# Reading a minibinder's interface with a SnoaL-like protein

The target is a SnoaL-like domain-containing protein from Actinomycetes: MQTIHAAQRWAKTWASAWPLQDVEAIVEMQADDGEHWASMFRPFHGRTGLRGYLQECFAEETRPAETWFGEPVVAGGSACVEYWVVIHLNGQRITISGCTVLTFDETGLVKSARDYSEVKEGRHARPIQAFNQ

The starting design is a 64-residue minibinder: NSYDEAIRQIRATVKLAIKGDPAAAEEFKKFQAWMKENGVDPSGDPDLQRLIILYNALQRKQQQ

Predicted complex (target, then binder):
């Protein structure tokens, strides 16, 4: 599978699965031995590690997240997907702005996901003029 | 290492404090002082940062 198509599938899956808290839909995108870095200091190994991380994160979310995932930027077998997400934690809204840098195996499953994000209290509109979409 | 272990403990402690554990709330105050003394910015751990945001919001509601 070409990198751009794998990254587009990943972005669409996360955009729809996050509001539904569909852990398994996200885990199915991961290679069995793939790594997910919640930051460069917090690795989660394989599907098992990713499942545990997502279950913990989604357990705190009390309403469907509002998600936007951007068109992938692809170079040299790597992709970067920007995102803007508003989550709901026990009546509090929190905005997450970030990007994930991705590589894939031959079948288009995630071999490495490295997440870079910032978090701000409240709902903040995505500054559309800063993005191509 | 001891830095990474401390951050894991802080995440666990604030989760308990969010659930209303008074001993955890007191322990979290000590961790906040430790972060200040050591120049630790919780925004470097987005998972911790969102828990701190939630905890602080709940504390503001209790003061109303």
């Amino acid at each position: 599978m070409q990198t751009i198509h794998a990254a587009q599938r990943w972005a669409k899956t996360w955009a729809s699965a996050w509001p539904l808290q569909d852990v398994e839909a996200i885990v199915e995108m991961q290679a069995d031995d793939g790594e997910h870095w919640a930051s460069m200091f917090r690795p989660f190994h394989g599907r098992t590690g990713l499942r545990g991380y997502l279950q913990e994160c989604f357990a705190e979310e009390t309403r469907p997240a509002e998600t936007w995932f951007g068109e992938p930027v692809v170079a040299g077998g790597s992709a970067c997907v920007e995102y803007w997400v508003v989550i709901h934690l026990n009546g509090q809204r929190i905005t997450i702005s970030g990007c994930t840098v991705l590589t894939f195996d031959e079948t288009g499953l995630v071999k490495s996901a490295r997440d870079y994000s910032e978090v701000k209290e409240g709902r903040h509109a995505r500054p559309i003029q800063a993005f191509n979409q | 290492n001891s830095y990474d272990e401390a951050i894991r403990q802080i995440r666990a402690t604030v989760k308990l404090a969010i659930k209303g554990d008074p001993a955890a709330a007191e322990e979290f105050k000590k961790f906040q002082a430790w972060m200040k003394e050591n120049g630790v910015d919780p925004s470097g751990d987005p998972d911790l940062q969102r828990l701190i945001i939630l905890y602080n919001a709940l504390q503001r509601k209790q003061q109303q």

The site combines hydrophobic strand residues (target L89, I94 and V119) with charged ones (target R42, E56, E60 and E121). Binder helix 3 lies against the strands and forms salt bridges from D47 to target R42 and from R60 to target E121. Helix 1 adds another, from K15 to target E56.

All structures and outcomes here are computed rather than measured, with each effect judged by comparing predicted interfaces. Every candidate is built on the baseline, the best design so far, and replaces it only by outperforming it.

## Helix 3 and the target's strands

The first candidate, Q49W, replaces a glutamine that grazes target V119. Predicted affinity decreases. The binder can no longer be placed reliably, perhaps because tryptophan is too bulky here.

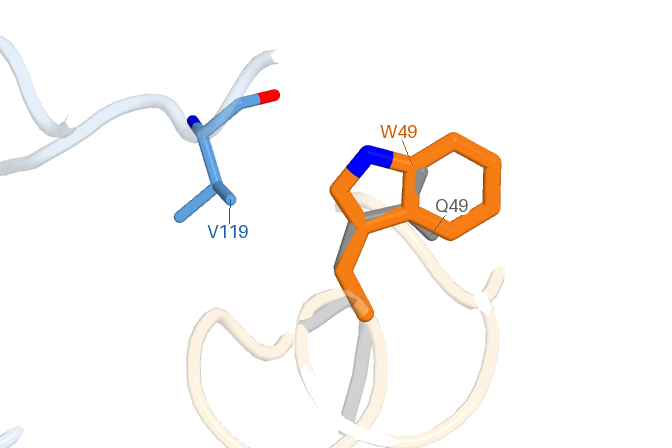
Q49W is overlaid on the baseline pose, with the old side chain in gray, the new one in orange and target V119 in blue. The close-ups each come from a single predicted structure, whose polar contacts are dashed; the discussion ignores those that don't recur across predictions.

P46L changes a proline in light contact with target S117 and V119. This candidate comes out behind in the prediction, with no dependable binding mode. Proline often suits the start of a helix, so its role may be structural.

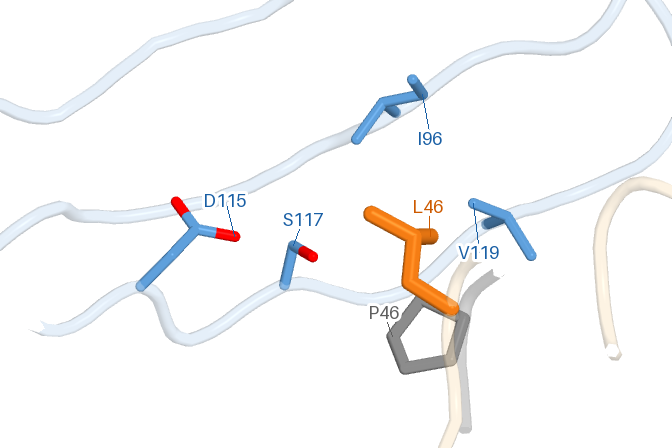
P46L is shown near target I96, D115, S117 and V119.

D47Q+R50V alters an aspartate that pairs with target R42 and hydrogen-bonds to target Y53, along with an arginine lying against target L89 and I94. Predicted affinity is about the same, so the baseline stays. Q47 trades the salt bridge for a hydrogen bond to target R42, while V50 keeps both hydrophobic contacts and adds target V119. Gains and losses may cancel, but the two effects cannot be separated.

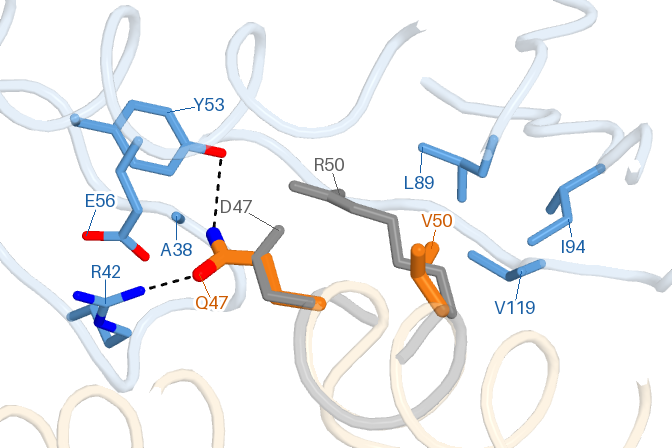
D47Q+R50V appears with target R42, Y53, L89, I94 and V119.

I53D puts aspartate where isoleucine rests against target I94 and E121. Computed binding goes down, and the pose becomes uncertain. A carboxylate is probably a poor neighbor for both a hydrophobic side chain and another acid.

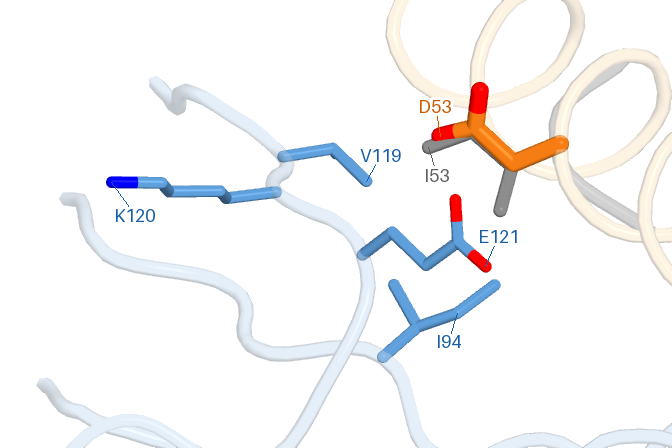
I53D is overlaid on the baseline pose beside target I94, V119, K120 and E121.

R50Q replaces the arginine covering target L89 and I94. The substitution is expected to reduce affinity. No clear placement emerges, and the shorter, neutral glutamine may cover this patch less well.

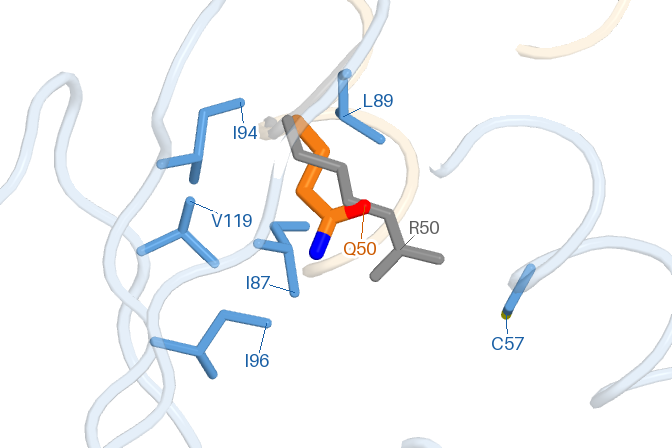
R50Q is overlaid on the baseline pose among target I87, L89, I94, I96 and V119.

## Around target L89 and the adjoining loop

K61R changes a lysine that only brushes target Q92. Predicted affinity increases, and R61 joins the baseline. The arginine hydrogen-bonds to the backbone of target N90 and G91, suggesting that its reach and multiple donors suit this loop. Elsewhere, binder Q49 gains contact with target V119, and binder L54 loses target Q92.

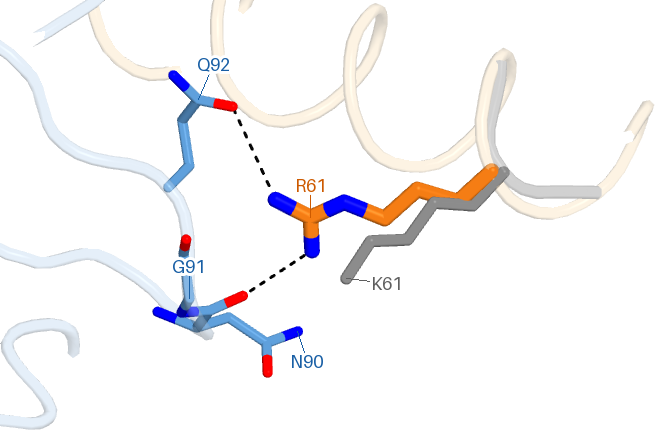
K61R is shown beside target N90, G91 and Q92.

L51F enlarges a leucine in marginal contact with target E60. Predicted affinity is much lower, and no trustworthy pose results. The ring may not fit among its present neighbors.

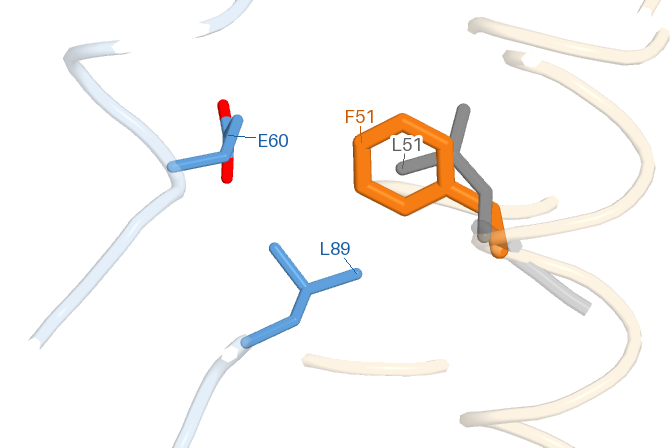
L51F appears with target E60 and L89.

R50K exchanges the arginine, which in this baseline rests on target I94, for lysine. Computed binding goes up, and K50 is kept. It contacts target I87, I96 and V119, while binder I53 gains target Q92 and binder R61 loses its bond to target G91. Lysine's slimmer tip plausibly fits better among the strands while preserving the charge.

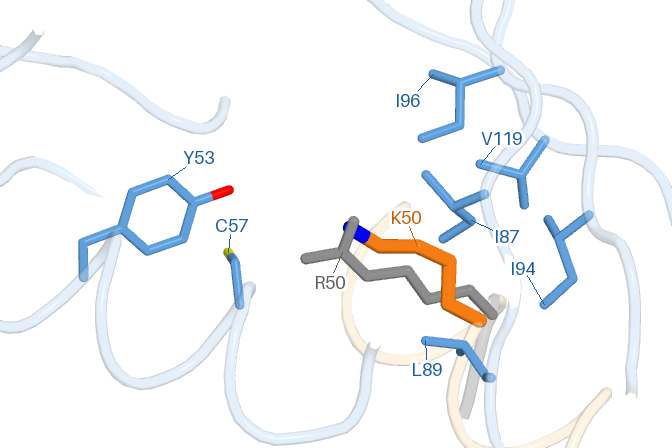
R50K is shown among target Y53, C57, I87, L89, I94, I96 and V119.

K50L then offers leucine to the same target residues, I87, I96 and V119. The candidate comes out far behind in the prediction and lacks a reliable pose. Hydrophobicity alone seems insufficient, and length, flexibility or charge may matter. Valine was tolerated alongside D47Q, however, so charge is not an absolute requirement.

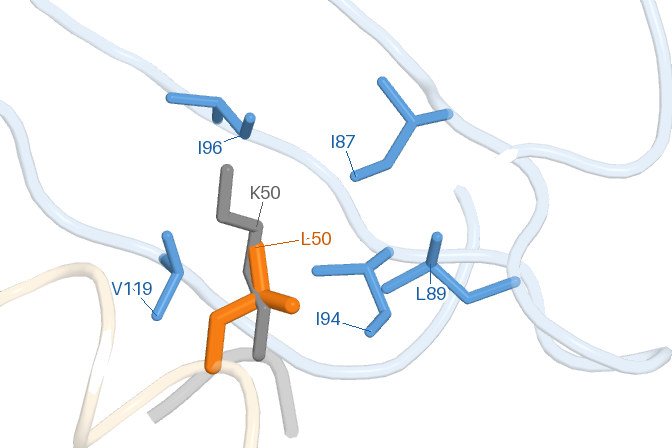
K50L appears with target I87, L89, I94, I96 and V119.

L51F+L54V changes two leucines: L51 has no consistent target contact, and L54 touches target L89. Predicted affinity is higher, and both substitutions carry forward. F51 meets target E60 and L89, and V54 meets target L89 and Q92. Binder K50 shifts from target V119 to L89, while binder R61 loses its bond to target N90. Since L51F was unfavorable alone, the smaller valine a helical turn away may make room for the ring.

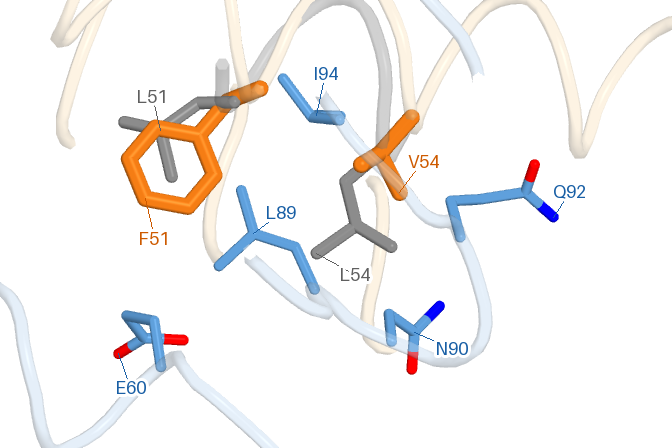
L51F+L54V is shown with target E60, L89, N90, Q92 and I94.

## The acidic patch and the strand face

K15R changes the helix 1 lysine that forms a salt bridge with target E56. Predicted affinity decreases. Arginine pairs with target E60 instead, which suggests that the two bridges are not interchangeable.

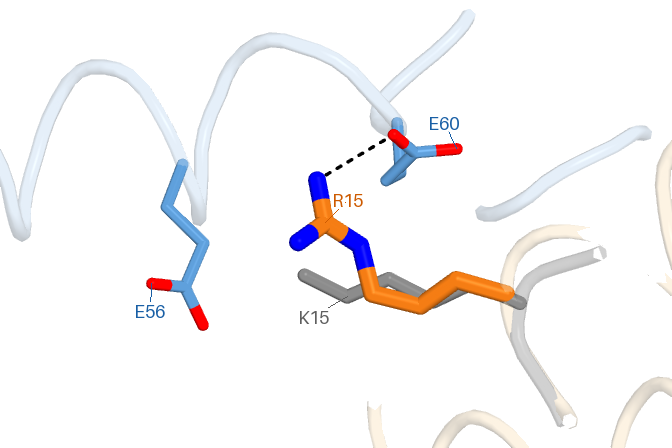
K15R appears beside target E56 and E60.

I53Y replaces an isoleucine now touching target I94, V119, K120 and E121. This candidate comes out behind in the prediction. Tyrosine touches the same residues, so the contacts do not explain the difference, though a compact aliphatic shape may fit better.

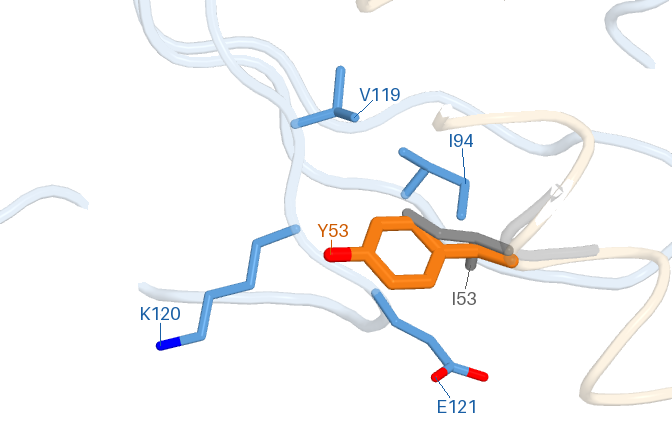
Binder I53Y is shown against target I94, V119, K120 and E121.

V54L restores leucine where valine contacts target L89 and Q92. Computed binding goes down sharply. Leucine keeps both partners and adds target N90, but binder F51 loses target L89. This reversal isolates the value of valine when F51 is present, and supports the idea that two large side chains compete for space.

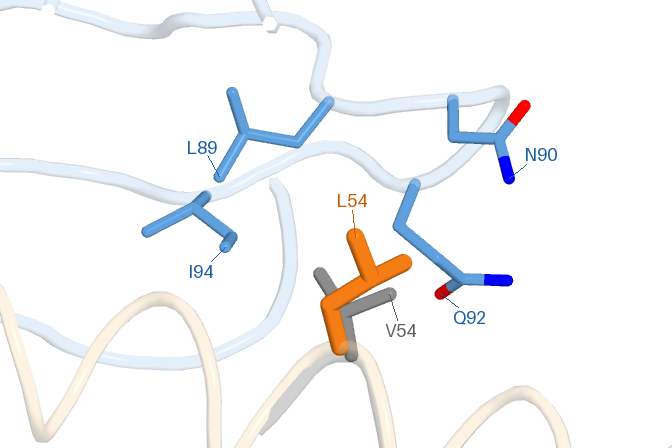
V54L appears with target L89, N90, Q92 and I94.

Q49I places a hydrophobic residue where glutamine leans on target V119. Predicted affinity is lower. Isoleucine retains that contact and binder V54 gains target I94, so the contacts offer no clear reason.

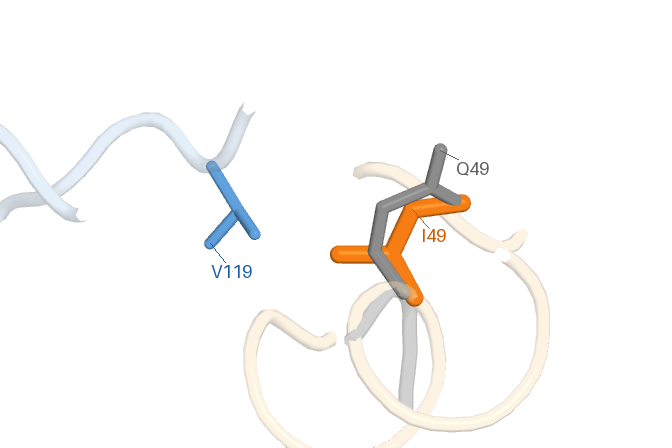
Q49I is shown next to target V119.

A57H enlarges an alanine that sits against target Q92. Computed binding is essentially unchanged, and alanine stays. Histidine adds a hydrogen bond to target Q92, but such a bond may do little more than replace one with water.

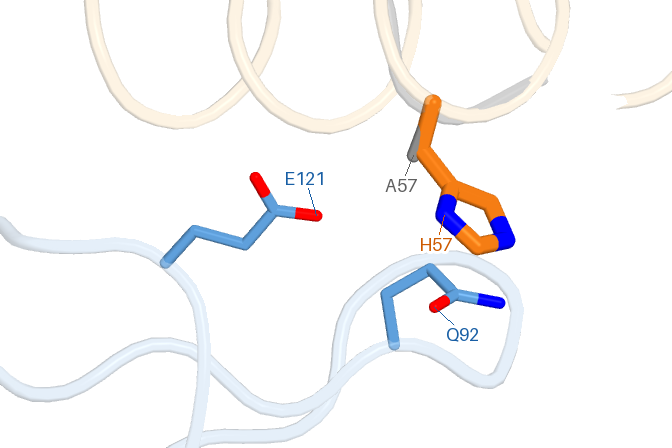
A57H appears with target Q92 and E121.

## The periphery and helix 1

Q32E changes a helix 2 glutamine with no persistent target contact. The substitution is expected to enhance affinity, and it enters the baseline. Glutamate makes no persistent contact either, so any explanation, such as altered charge balance within the binder, is speculative.

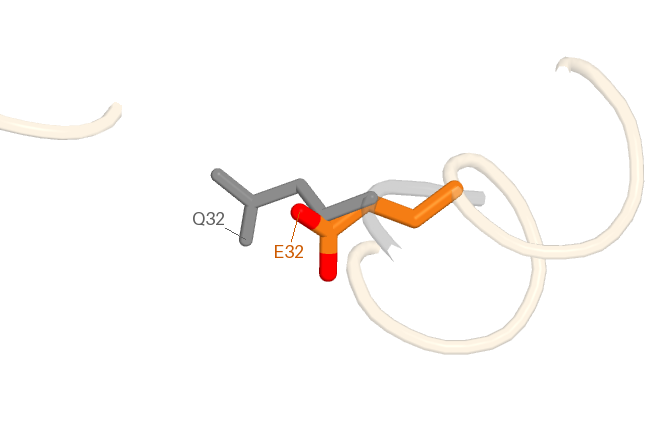
Q32E is shown with no target residue near enough to draw.

I7V+R11E alters helix 1, where I7 touches target R42, and R11 lies against target E56 while pairing with target E60. Predicted affinity decreases. V7 keeps its contact, but E11 brings negative charge near both target glutamates. Repulsion is a plausible cause, although a contribution from I7V cannot be excluded.

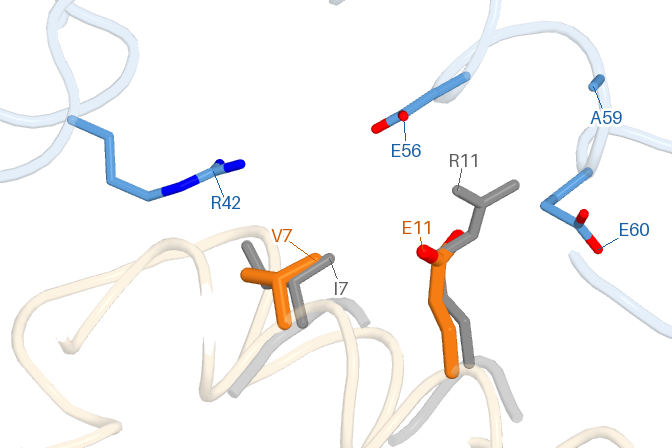
I7V+R11E appears with target R42, E56, A59 and E60.

N56H replaces a helix 3 asparagine that has no regular partner on the target. Predicted affinity holds about level, and the baseline stands. Histidine finds no partner either, consistent with a position outside the interface.

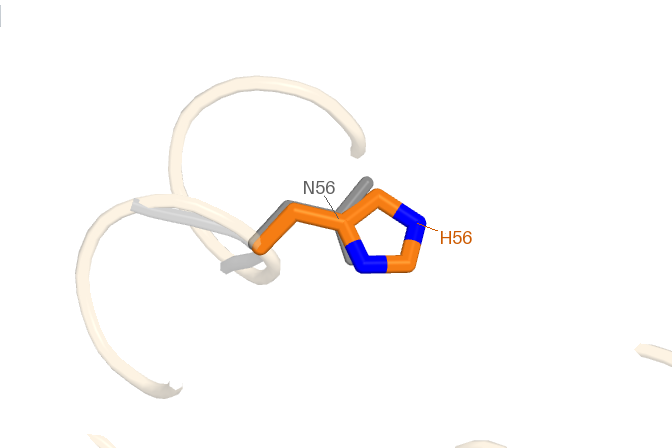
N56H is shown without target residues, as none lies close enough.

R11Y removes the arginine that engages target E56 and E60. Computed binding goes down steeply, and the binder's placement becomes doubtful. Tyrosine cannot form the salt bridge, suggesting that positive charge matters beside this acidic patch.

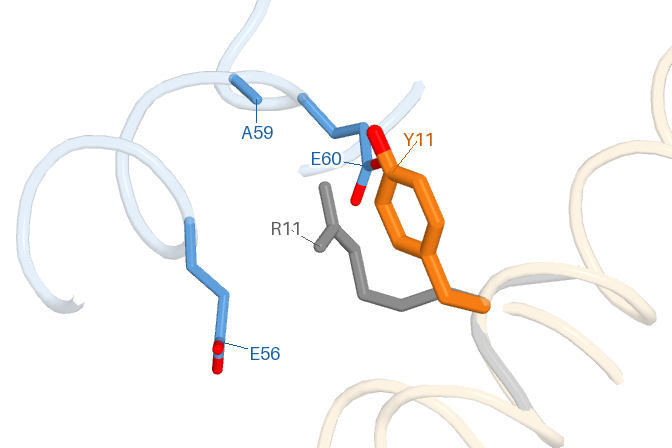
R11Y is overlaid on the baseline pose near target E56, A59 and E60.

## The whole interface

The best design carries Q32E+R50K+L51F+L54V+K61R: NSYDEAIRQIRATVKLAIKGDPAAAEEFKKFEAWMKENGVDPSGDPDLQKFIIVYNALQRRQQQ

Its predicted affinity is much higher than that of the starting design, and its interface is modelled with confidence.

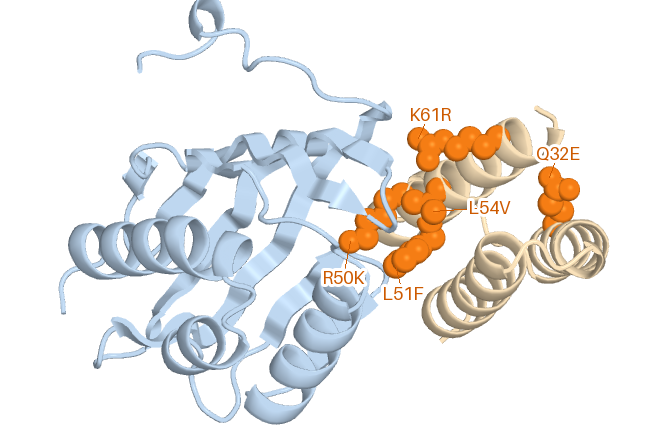
The final complex shows the target in pale blue, the binder in pale orange and the side chains that differ from the start as orange spheres.

The predictions favor a helix closely fitted to the target's strands. Binder K50, F51 and V54 gather around target L89, combining a slender, flexible cation with an aromatic ring and a small branched neighbor. Isoleucine at binder position 53 covers target I94, while binder P46 and Q49 are preferred over the replacements tried near target S117 and V119.

Complementary charges frame this center: binder D4 and D47 pair with target R42, binder R11 with target E60, and binder R60 with target E121. The predictions also favor binder K15, E32 and R61, although none holds a consistent target contact in the final model.

They disfavor removing the positive charge at binder position 11, glutamine or leucine at 50, and aspartate or tyrosine at 53. They also strongly disfavor F51 beside L54, so the sizes of those two side chains are best chosen together.